The target is a peptidylprolyl isomerase from Gemmataceae.

Target sequence: MADFLRTAHRGGPGRVLSLTKGVVKTMIVTWKRAAVTVAACVGLTGVGAWHGPVPVSARPADTPEQKPAVQPPKDAAPPAAAPKPGEPVATIFGDVPISREAFADHLIRRYGKQELELFVSNQIVAHAFAQKGLTITPAEIEAMLDATCARRKMTREQLSKELLERQGKTLEEWNEDMMIPTEMLARLCRAKVTAPTEAELRQAFDLRYGEKLDCRIIIWSKEDEARAAYEKVRGSEKEFDAHARRCPQSGKPNSGVAADGRAKPIPRARPFKEHSAEQAVHAAIAKLQPGEVSALTPFEFQGDRGFIVLKCDRVIPADTTKSFEKEKPTLLTDVRNAKAGNEFTKFSAELMREANPKYHLTFPNPVPRAAPPLKK

Starting minibinder sequence: MSKEEKFFFRNFLYFFFLYGDDFNKNIPITEETFSKLIKLQKEDKHISKFFLKFFFKYFFKKDL

A model of the two together, with the target as the first chain:
Amino acid sequence: MADFLRTAHRGGPGRVLSLTKGVVKTMIVTWKRAAVTVAACVGLTGVGAWHGPVPVSARPADTPEQKPAVQPPKDAAPPAAAPKPGEPVATIFGDVPISREAFADHLIRRYGKQELELFVSNQIVAHAFAQKGLTITPAEIEAMLDATCARRKMTREQLSKELLERQGKTLEEWNEDMMIPTEMLARLCRAKVTAPTEAELRQAFDLRYGEKLDCRIIIWSKEDEARAAYEKVRGSEKEFDAHARRCPQSGKPNSGVAADGRAKPIPRARPFKEHSAEQAVHAAIAKLQPGEVSALTPFEFQGDRGFIVLKCDRVIPADTTKSFEKEKPTLLTDVRNAKAGNEFTKFSAELMREANPKYHLTFPNPVPRAAPPLKK
Amino acid sequence: MSKEEKFFFRNFLYFFFLYGDDFNKNIPITEETFSKLIKLQKEDKHISKFFLKFFFKYFFKKDL
């Protein structure tokens, strides 16, 4: 389902309209966003072509079998020891101390506004992580770095250089600020989901490698129009073709729908996401055969109501070169991550609401510096 | 963006950077998703275009 936009045409859906019409872009985007977003929800990825590499099977987040086998590299600098409470940060004129508190206040005044929100967010995640009794070892951190570098086709040195040049962060700082809190959150989400069942694994297999329908679509926003048009298109290819070509999404760049109304192939298998436009499409096509037109099917997306009809032109057969038993280890990882991803949507709102951070520092508004104007 | 939205989209982007699309596979990606990620990058000093380029290249094969 997230694939609808991943397999859309190059150039990004909203960029084409919104960026070229800056003054009125919000109103224009809202109107066209409803039509294009619905079409994007029913468009599908091609078989495997848009997934990129299969997820790395060496992701050991739920297998704690890895032990710290390797000490930190000898030439990797250990973190500098934190100053002890009460220790001065410097001594001047022989024996005059500069206090930790004075230096901390200076740093807070200068950088605190920019840093506090992320720091508090990371403390919220770390607190929840500790409350669940979860842990991350140094060996796991090193493995995550190696996996990330491999996925991004970079060395650690290249990643460190990019982080320093683009964000002013060492790799260690970036790990503390971003990678470790992100993995903590991922583990919190994974801990809230049940082990994949055989049925879920079979469903994932069928979604990836199973039968798909090659369909053209028609979308309406108004019920009266949809009902009248449906009676014409359900029995006439000429009428179906004409109506499909007139839809706002048909042939629109980055809509995922061709000029003739052809969407990306739609899996016959039930999608994981339950209360979305994808479920309505799946219900409409569940028993659809080549040459058939679906029932006129209502759906809701982002508060907008619409109506869709699909015509199946052909069935794309299942990929029989894949076997469930051989793919099962990869499917286990995929399903667990997919279930955790669904959990993240809900969990992120719940976590922030429960944490309800209260901020006690105030920051004066800075005097504006001569920043470059934003591009026109 | 609200603090809740920043928290969601920051982690969404970093899940993609760290794990590929495995964690995001079933989350709907809409025009609003891309708009929010661009807005996040402009508002949050901890998000650089370096991370967005991997997401955008994957979905649209374009440079930022």

Every structure and effect described here comes from comparing computed predictions, not from measurement.

## Proline at position 45

Does Lys45Pro make the binder less sticky toward the target? No, it is predicted to become stickier, and this becomes the best design so far.

In a binder loop, Lys45 rests against the target's Gln114 and forms a salt bridge with its Glu115. Proline keeps only the Gln114 contact, but the binder shifts and its His46 gains a hydrogen bond to the Gln114 backbone. A stiffer loop may be worth more here than the charge pair.

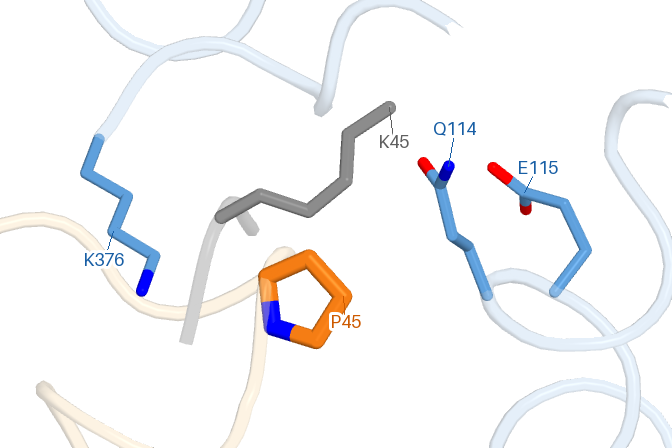
Lys45Pro, with the old side chain in gray, the new one in orange and target residues including Gln114 and Glu115 in blue. Here and below, any dashes link polar atoms that lie close in one sampled model; the text goes by what most predictions agree on, which may be fewer bonds.

## Isoleucine at 30, tyrosine at 51

What's the binding outcome of Thr30Ile/Phe51Tyr? A large predicted reduction, so the pair is dropped.

Beforehand, the binder's loop residue Thr30 touches target Gln302, while Phe51 in its fourth helix lies against target Gln167 and Trp174. The new design cannot be placed reliably, leaving no contacts to compare. Tyrosine's hydroxyl may fit poorly there, but either replacement could be responsible.

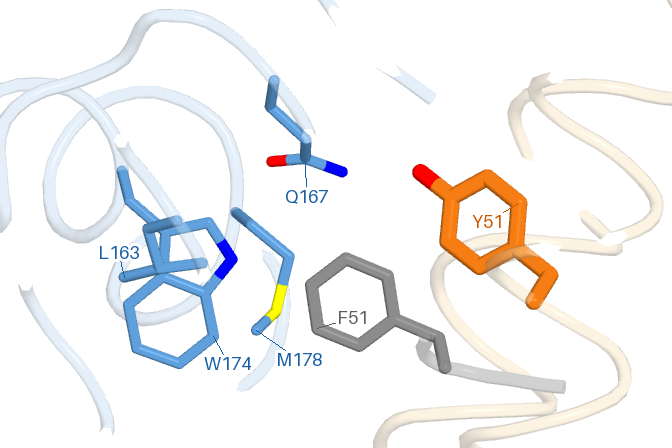
Phe51Tyr, laid onto the earlier pose, with target Leu163, Gln167, Trp174 and Met178.

## Asparagine at 51, tyrosine at 56

Would Phe51Asn/Phe56Tyr make the binder better? Probably not; its predicted binding is far worse, and neither replacement stays.

Asn51 loses the ring's contacts with target Gln167 and Trp174, while position 56, in the same helix, has no stable partner before or after. The binder moves, and its Phe17 and Leu18 leave target Thr148. Both designs that alter Phe51 fare badly, suggesting that a nonpolar ring matters there, though neither isolates it.

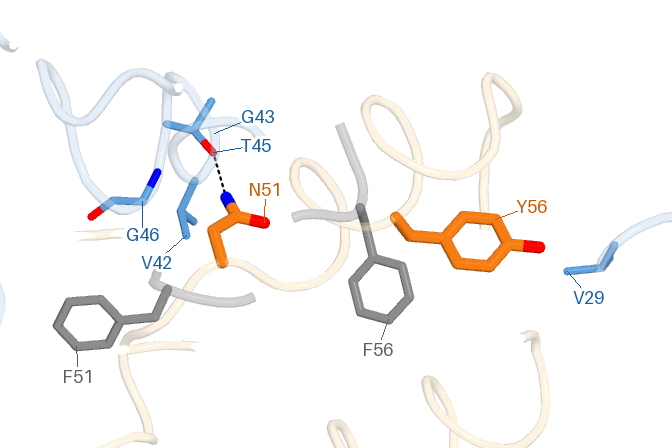
Phe51Asn/Phe56Tyr, with the old binder laid onto the new pose, and target Val29, Val42 and Thr45.

## Leucine at position 22

With Asp22Leu, does the binder lose stickiness? Yes, it is predicted to be far less sticky, so aspartate stays.

Asp22, in the binder's second helix, sits near another negative charge, target Asp334. Leucine would remove that repulsion, yet no dependable binding arrangement emerges. Perhaps a greasy side chain is unsuited to this charged neighborhood.

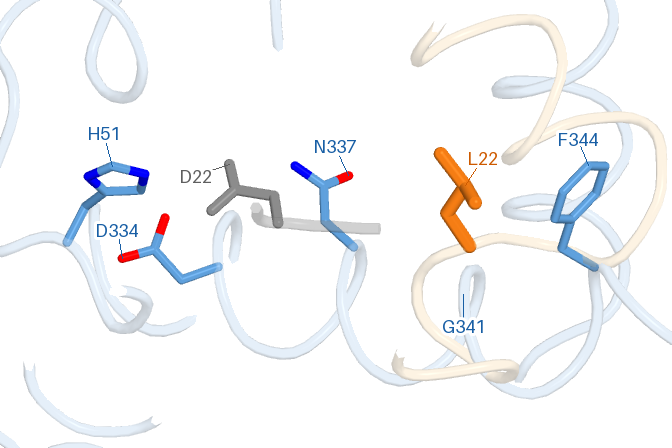
Asp22Leu, laid onto the earlier pose, with target Asp334, Asn337, Gly341 and Phe344.

## Leucine at 25, tyrosine at 50

What does Lys25Leu/Phe50Tyr do to binding? No meaningful shift is predicted, and the best design so far stands.

In the second helix, Lys25 touches target Trp50 and lies near the similarly charged target Arg208; leucine instead meets target Gly341 and Phe344. In the fourth helix, Tyr50 keeps target Glu162 but trades the target's hydrophobic Met154 and Leu159 for Arg166. Gains and losses may cancel as the binder repositions.

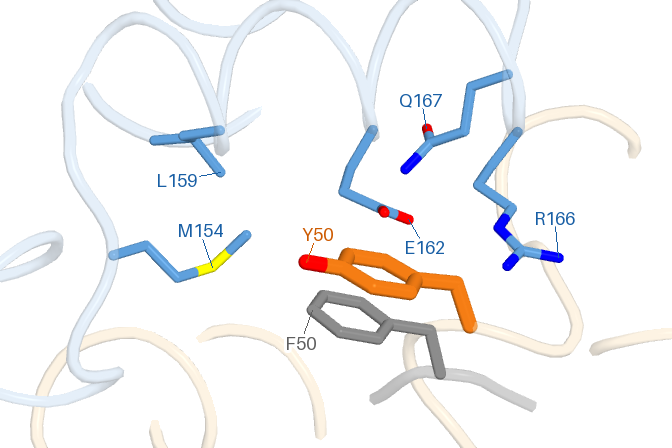
Phe50Tyr with target Met154, Leu159, Glu162 and Arg166.

## Histidine at 30, aspartate at 41

Would Thr30His/Gln41Asp improve the binder? Probably not; it looks worse in the prediction and is set aside.

His30 gives up threonine's contact with target Gln302 and only grazes target Trp31. Position 41, in the third helix, has no lasting contact either way. The binder shifts and its Lys6 loses a salt bridge to target Glu117, so the cost may be partly indirect.

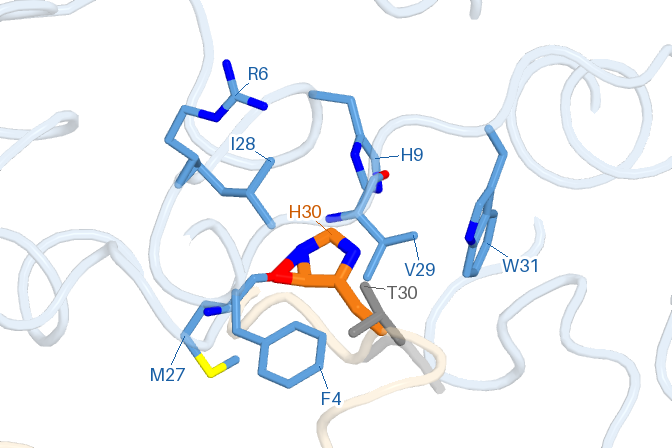
Thr30His, with the old binder laid onto the new pose, and target Arg6, Val29 and Trp31.

## Phenylalanine at position 3

Is the binder less sticky with Lys3Phe? No, it is predicted to be about equally sticky, and lysine is retained.

Lys3, early in the first helix, leans on target Tyr359. The ring instead reaches the target's Glu117, Ser121, Ile124, Met352 and Pro357, but binder Phe7 loses target Ser121 and Leu351. The neighboring rings may be competing for one surface.

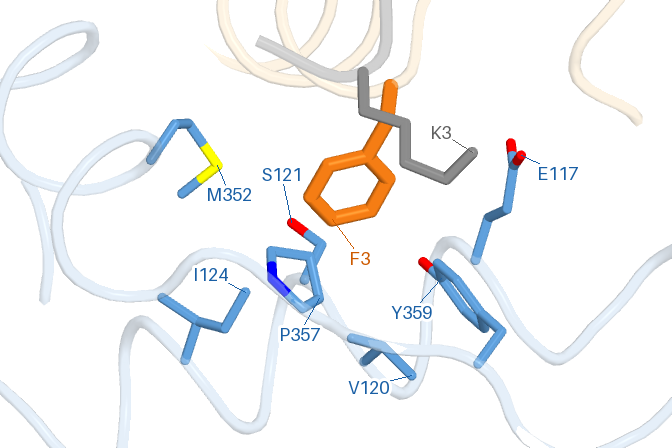
Lys3Phe with target Glu117, Ser121, Ile124, Met352, Pro357 and Tyr359.

## Serine at position 26

How does binding respond to Asn26Ser? The prediction shows no real change, so it is not carried forward.

In a binder loop, Asn26 hydrogen-bonds to target Asn342. The shorter serine still touches that residue but bonds to the backbone of target Ala338. One polar link appears to substitute for another.

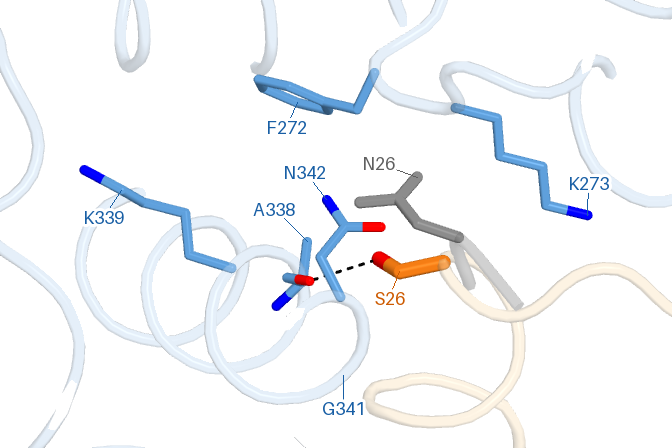
Asn26Ser with target Lys273, Ala338 and Asn342.

## Serine at 31, glutamine at 60

Would Glu31Ser/Phe60Gln make a better binder? Probably not; predicted binding looks unchanged, and the pair is left behind.

Ser31, in the third helix, loses glutamate's salt bridge to target Arg33. In the binder's tail, Gln60 loses phenylalanine's contact with target Lys32 and a backbone hydrogen bond to target Asn254. Only glancing contacts remain, which suggests the original ones contribute little.

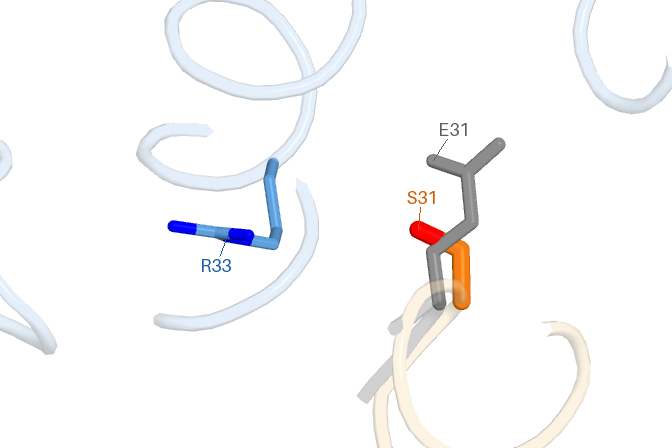
Glu31Ser and target Arg33, with the old binder laid onto the new pose.

## Tryptophan at position 19

Does Tyr19Trp loosen the binder's hold? Yes, the predicted hold is weaker, so tyrosine stays.

Tyr19, in the first helix, touches target Ala186 and hydrogen-bonds to target Glu183. Tryptophan keeps a backbone bond to target Arg151 and spreads over the target's Thr182, Glu183 and Ala186, but the Glu183 hydrogen bond disappears. Broader packing apparently cannot make up for tyrosine's hydroxyl.

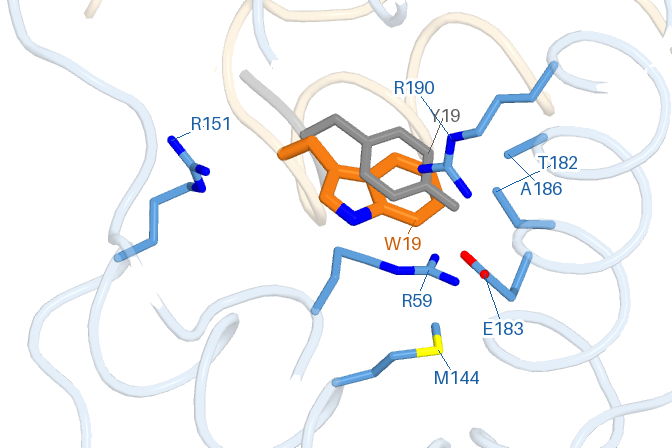
Tyr19Trp with target Arg151, Thr182, Glu183 and Ala186.

## Glutamate at 22, alanine at 48

What's the effect of Asp22Glu/Ser48Ala on binding? No meaningful shift is predicted, and the design is not adopted.

Longer than aspartate, Glu22 reaches target Arg208 for a salt bridge, though it also presses against the negative target Asp334. In a binder loop, Ala48 settles against target Gln167, which serine only brushes. Meanwhile binder Phe23 loses target Arg190, possibly offsetting these gains.

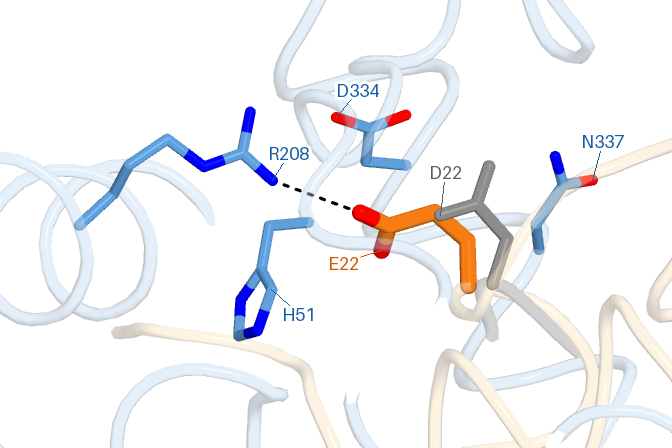
Asp22Glu with target His51, Arg208, Asp334 and Asn337.

## Glutamate at 22, tyrosine at 60

Would Asp22Glu/Phe60Tyr make the binder better? Probably, yes. Predicted binding improves, and both replacements join Pro45 in the best design so far.

Glu22 again bridges to target Arg208. Tyr60 gives up phenylalanine's contact with target Lys32 and merely skims target Asn254. The binder shifts, and its Tyr14 gains a hydrogen bond to target Trp174. Since the same salt bridge brings no net gain alongside Ala48, the credit belongs to the pair.

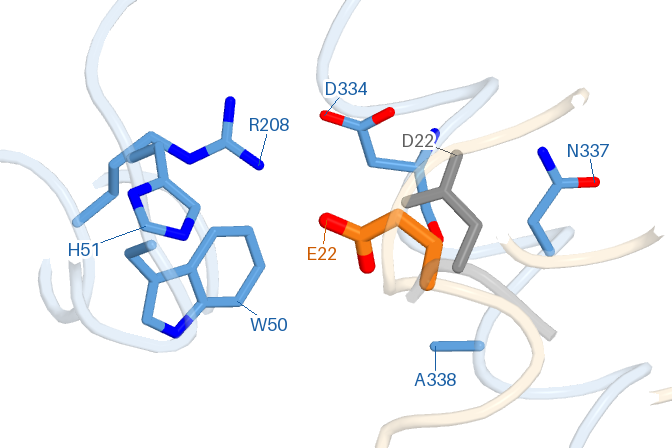
Asp22Glu with target Trp50, Arg208, Asp334 and Ala338.

## Methionine at 7, histidine at 15

Does Phe7Met/Phe15His leave the binder less sticky? Yes, far less in the prediction, and it is discarded.

Both rings project from the first helix. Phe7 nestles among the target's Ser121, Val125, Leu185, Ser348, Leu351 and Met352; methionine keeps only Ser121 and Met352. Phe15 meets the target's Thr182, Leu185, Ala186 and Phe344; the more polar histidine keeps only Phe344. Lost hydrophobic packing is the likely cause, though each replacement's share is unknown.

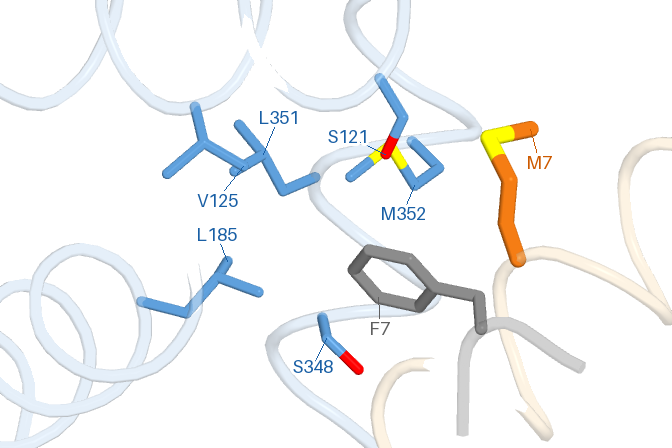
Phe7Met with target Ser121, Val125, Leu185, Ser348, Leu351 and Met352.

## Phenylalanine at 3 in a new background

What's the binding outcome of Lys3Phe with Glu22 and Tyr60 in place? No appreciable predicted change, so Lys3 remains.

The ring again leaves target Tyr359 for the patch around target Ile124 and Met352. Binder Arg10 gains a hydrogen bond to target Ser121, but binder Phe7 loses its contact there, and binder Tyr14 loses its bond to target Trp174. The exchange seems roughly even.

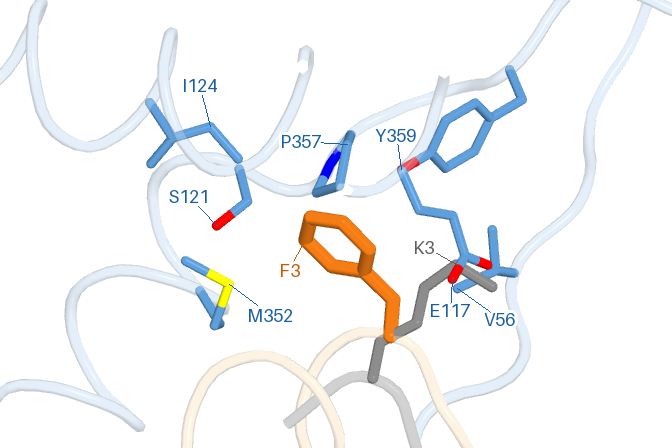
Lys3Phe with target Glu117, Ser121, Ile124, Met352 and Tyr359.

## Tyrosine at 15, valine at 56

Would Phe15Tyr/Phe56Val help the binder? Probably not; predicted binding is far worse, and the pair is rejected.

Tyr15 retains the target's Thr182, Ala186 and Phe344 but loses Leu185. Val56 touches target Val38, whereas Phe56 has no consistent partner, and the binder sits differently overall. As with histidine, added polarity at position 15 may be unwelcome, although Val56 could also contribute.

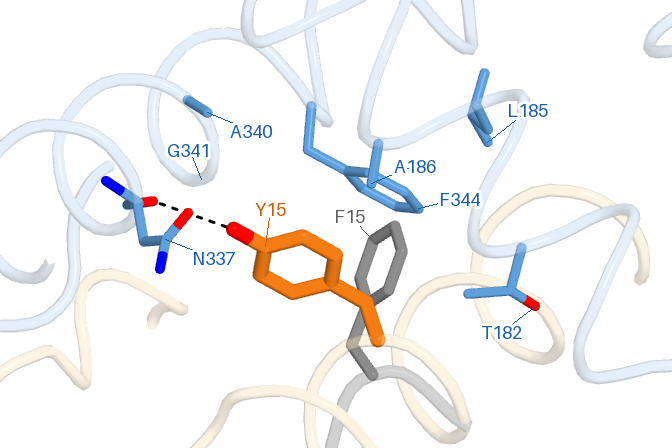
Phe15Tyr with target Thr182, Leu185, Ala186 and Phe344.

## What this target wants

The best design overall carries Asp22Glu/Lys45Pro/Phe60Tyr. Its interface is modelled with confidence, and it is predicted to bind far better than the starting design.

Final sequence: MSKEEKFFFRNFLYFFFLYGDEFNKNIPITEETFSKLIKLQKEDPHISKFFLKFFFKYFYKKDL

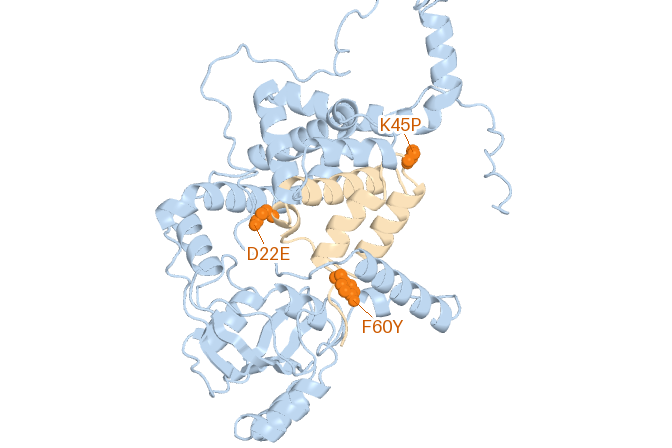
The whole final complex, with the target in pale blue, the binder in pale orange and side chains that differ from the start as orange spheres.

The predictions favor an aromatic first helix on the binder: Phe7 and Phe15 on the hydrophobic surface around target Leu185, Tyr14 against target Trp174, and Tyr19 bonding to target Glu183. The binder's Phe17, Leu18 and Phe23 add packing, though they are never varied, and its fourth helix contributes Phe50 and the apparently sensitive Phe51.

Around that core, they favor proline at binder position 45, beside the hydrogen-bonding His46, and Glu22 reaching target Arg208 when paired with binder Tyr60. Binder positions 3, 26 and 31 look more tolerant. The predictions argue against leucine at 22, tryptophan at 19 and, on the evidence of paired replacements, smaller or more polar side chains at 7, 15 and 51.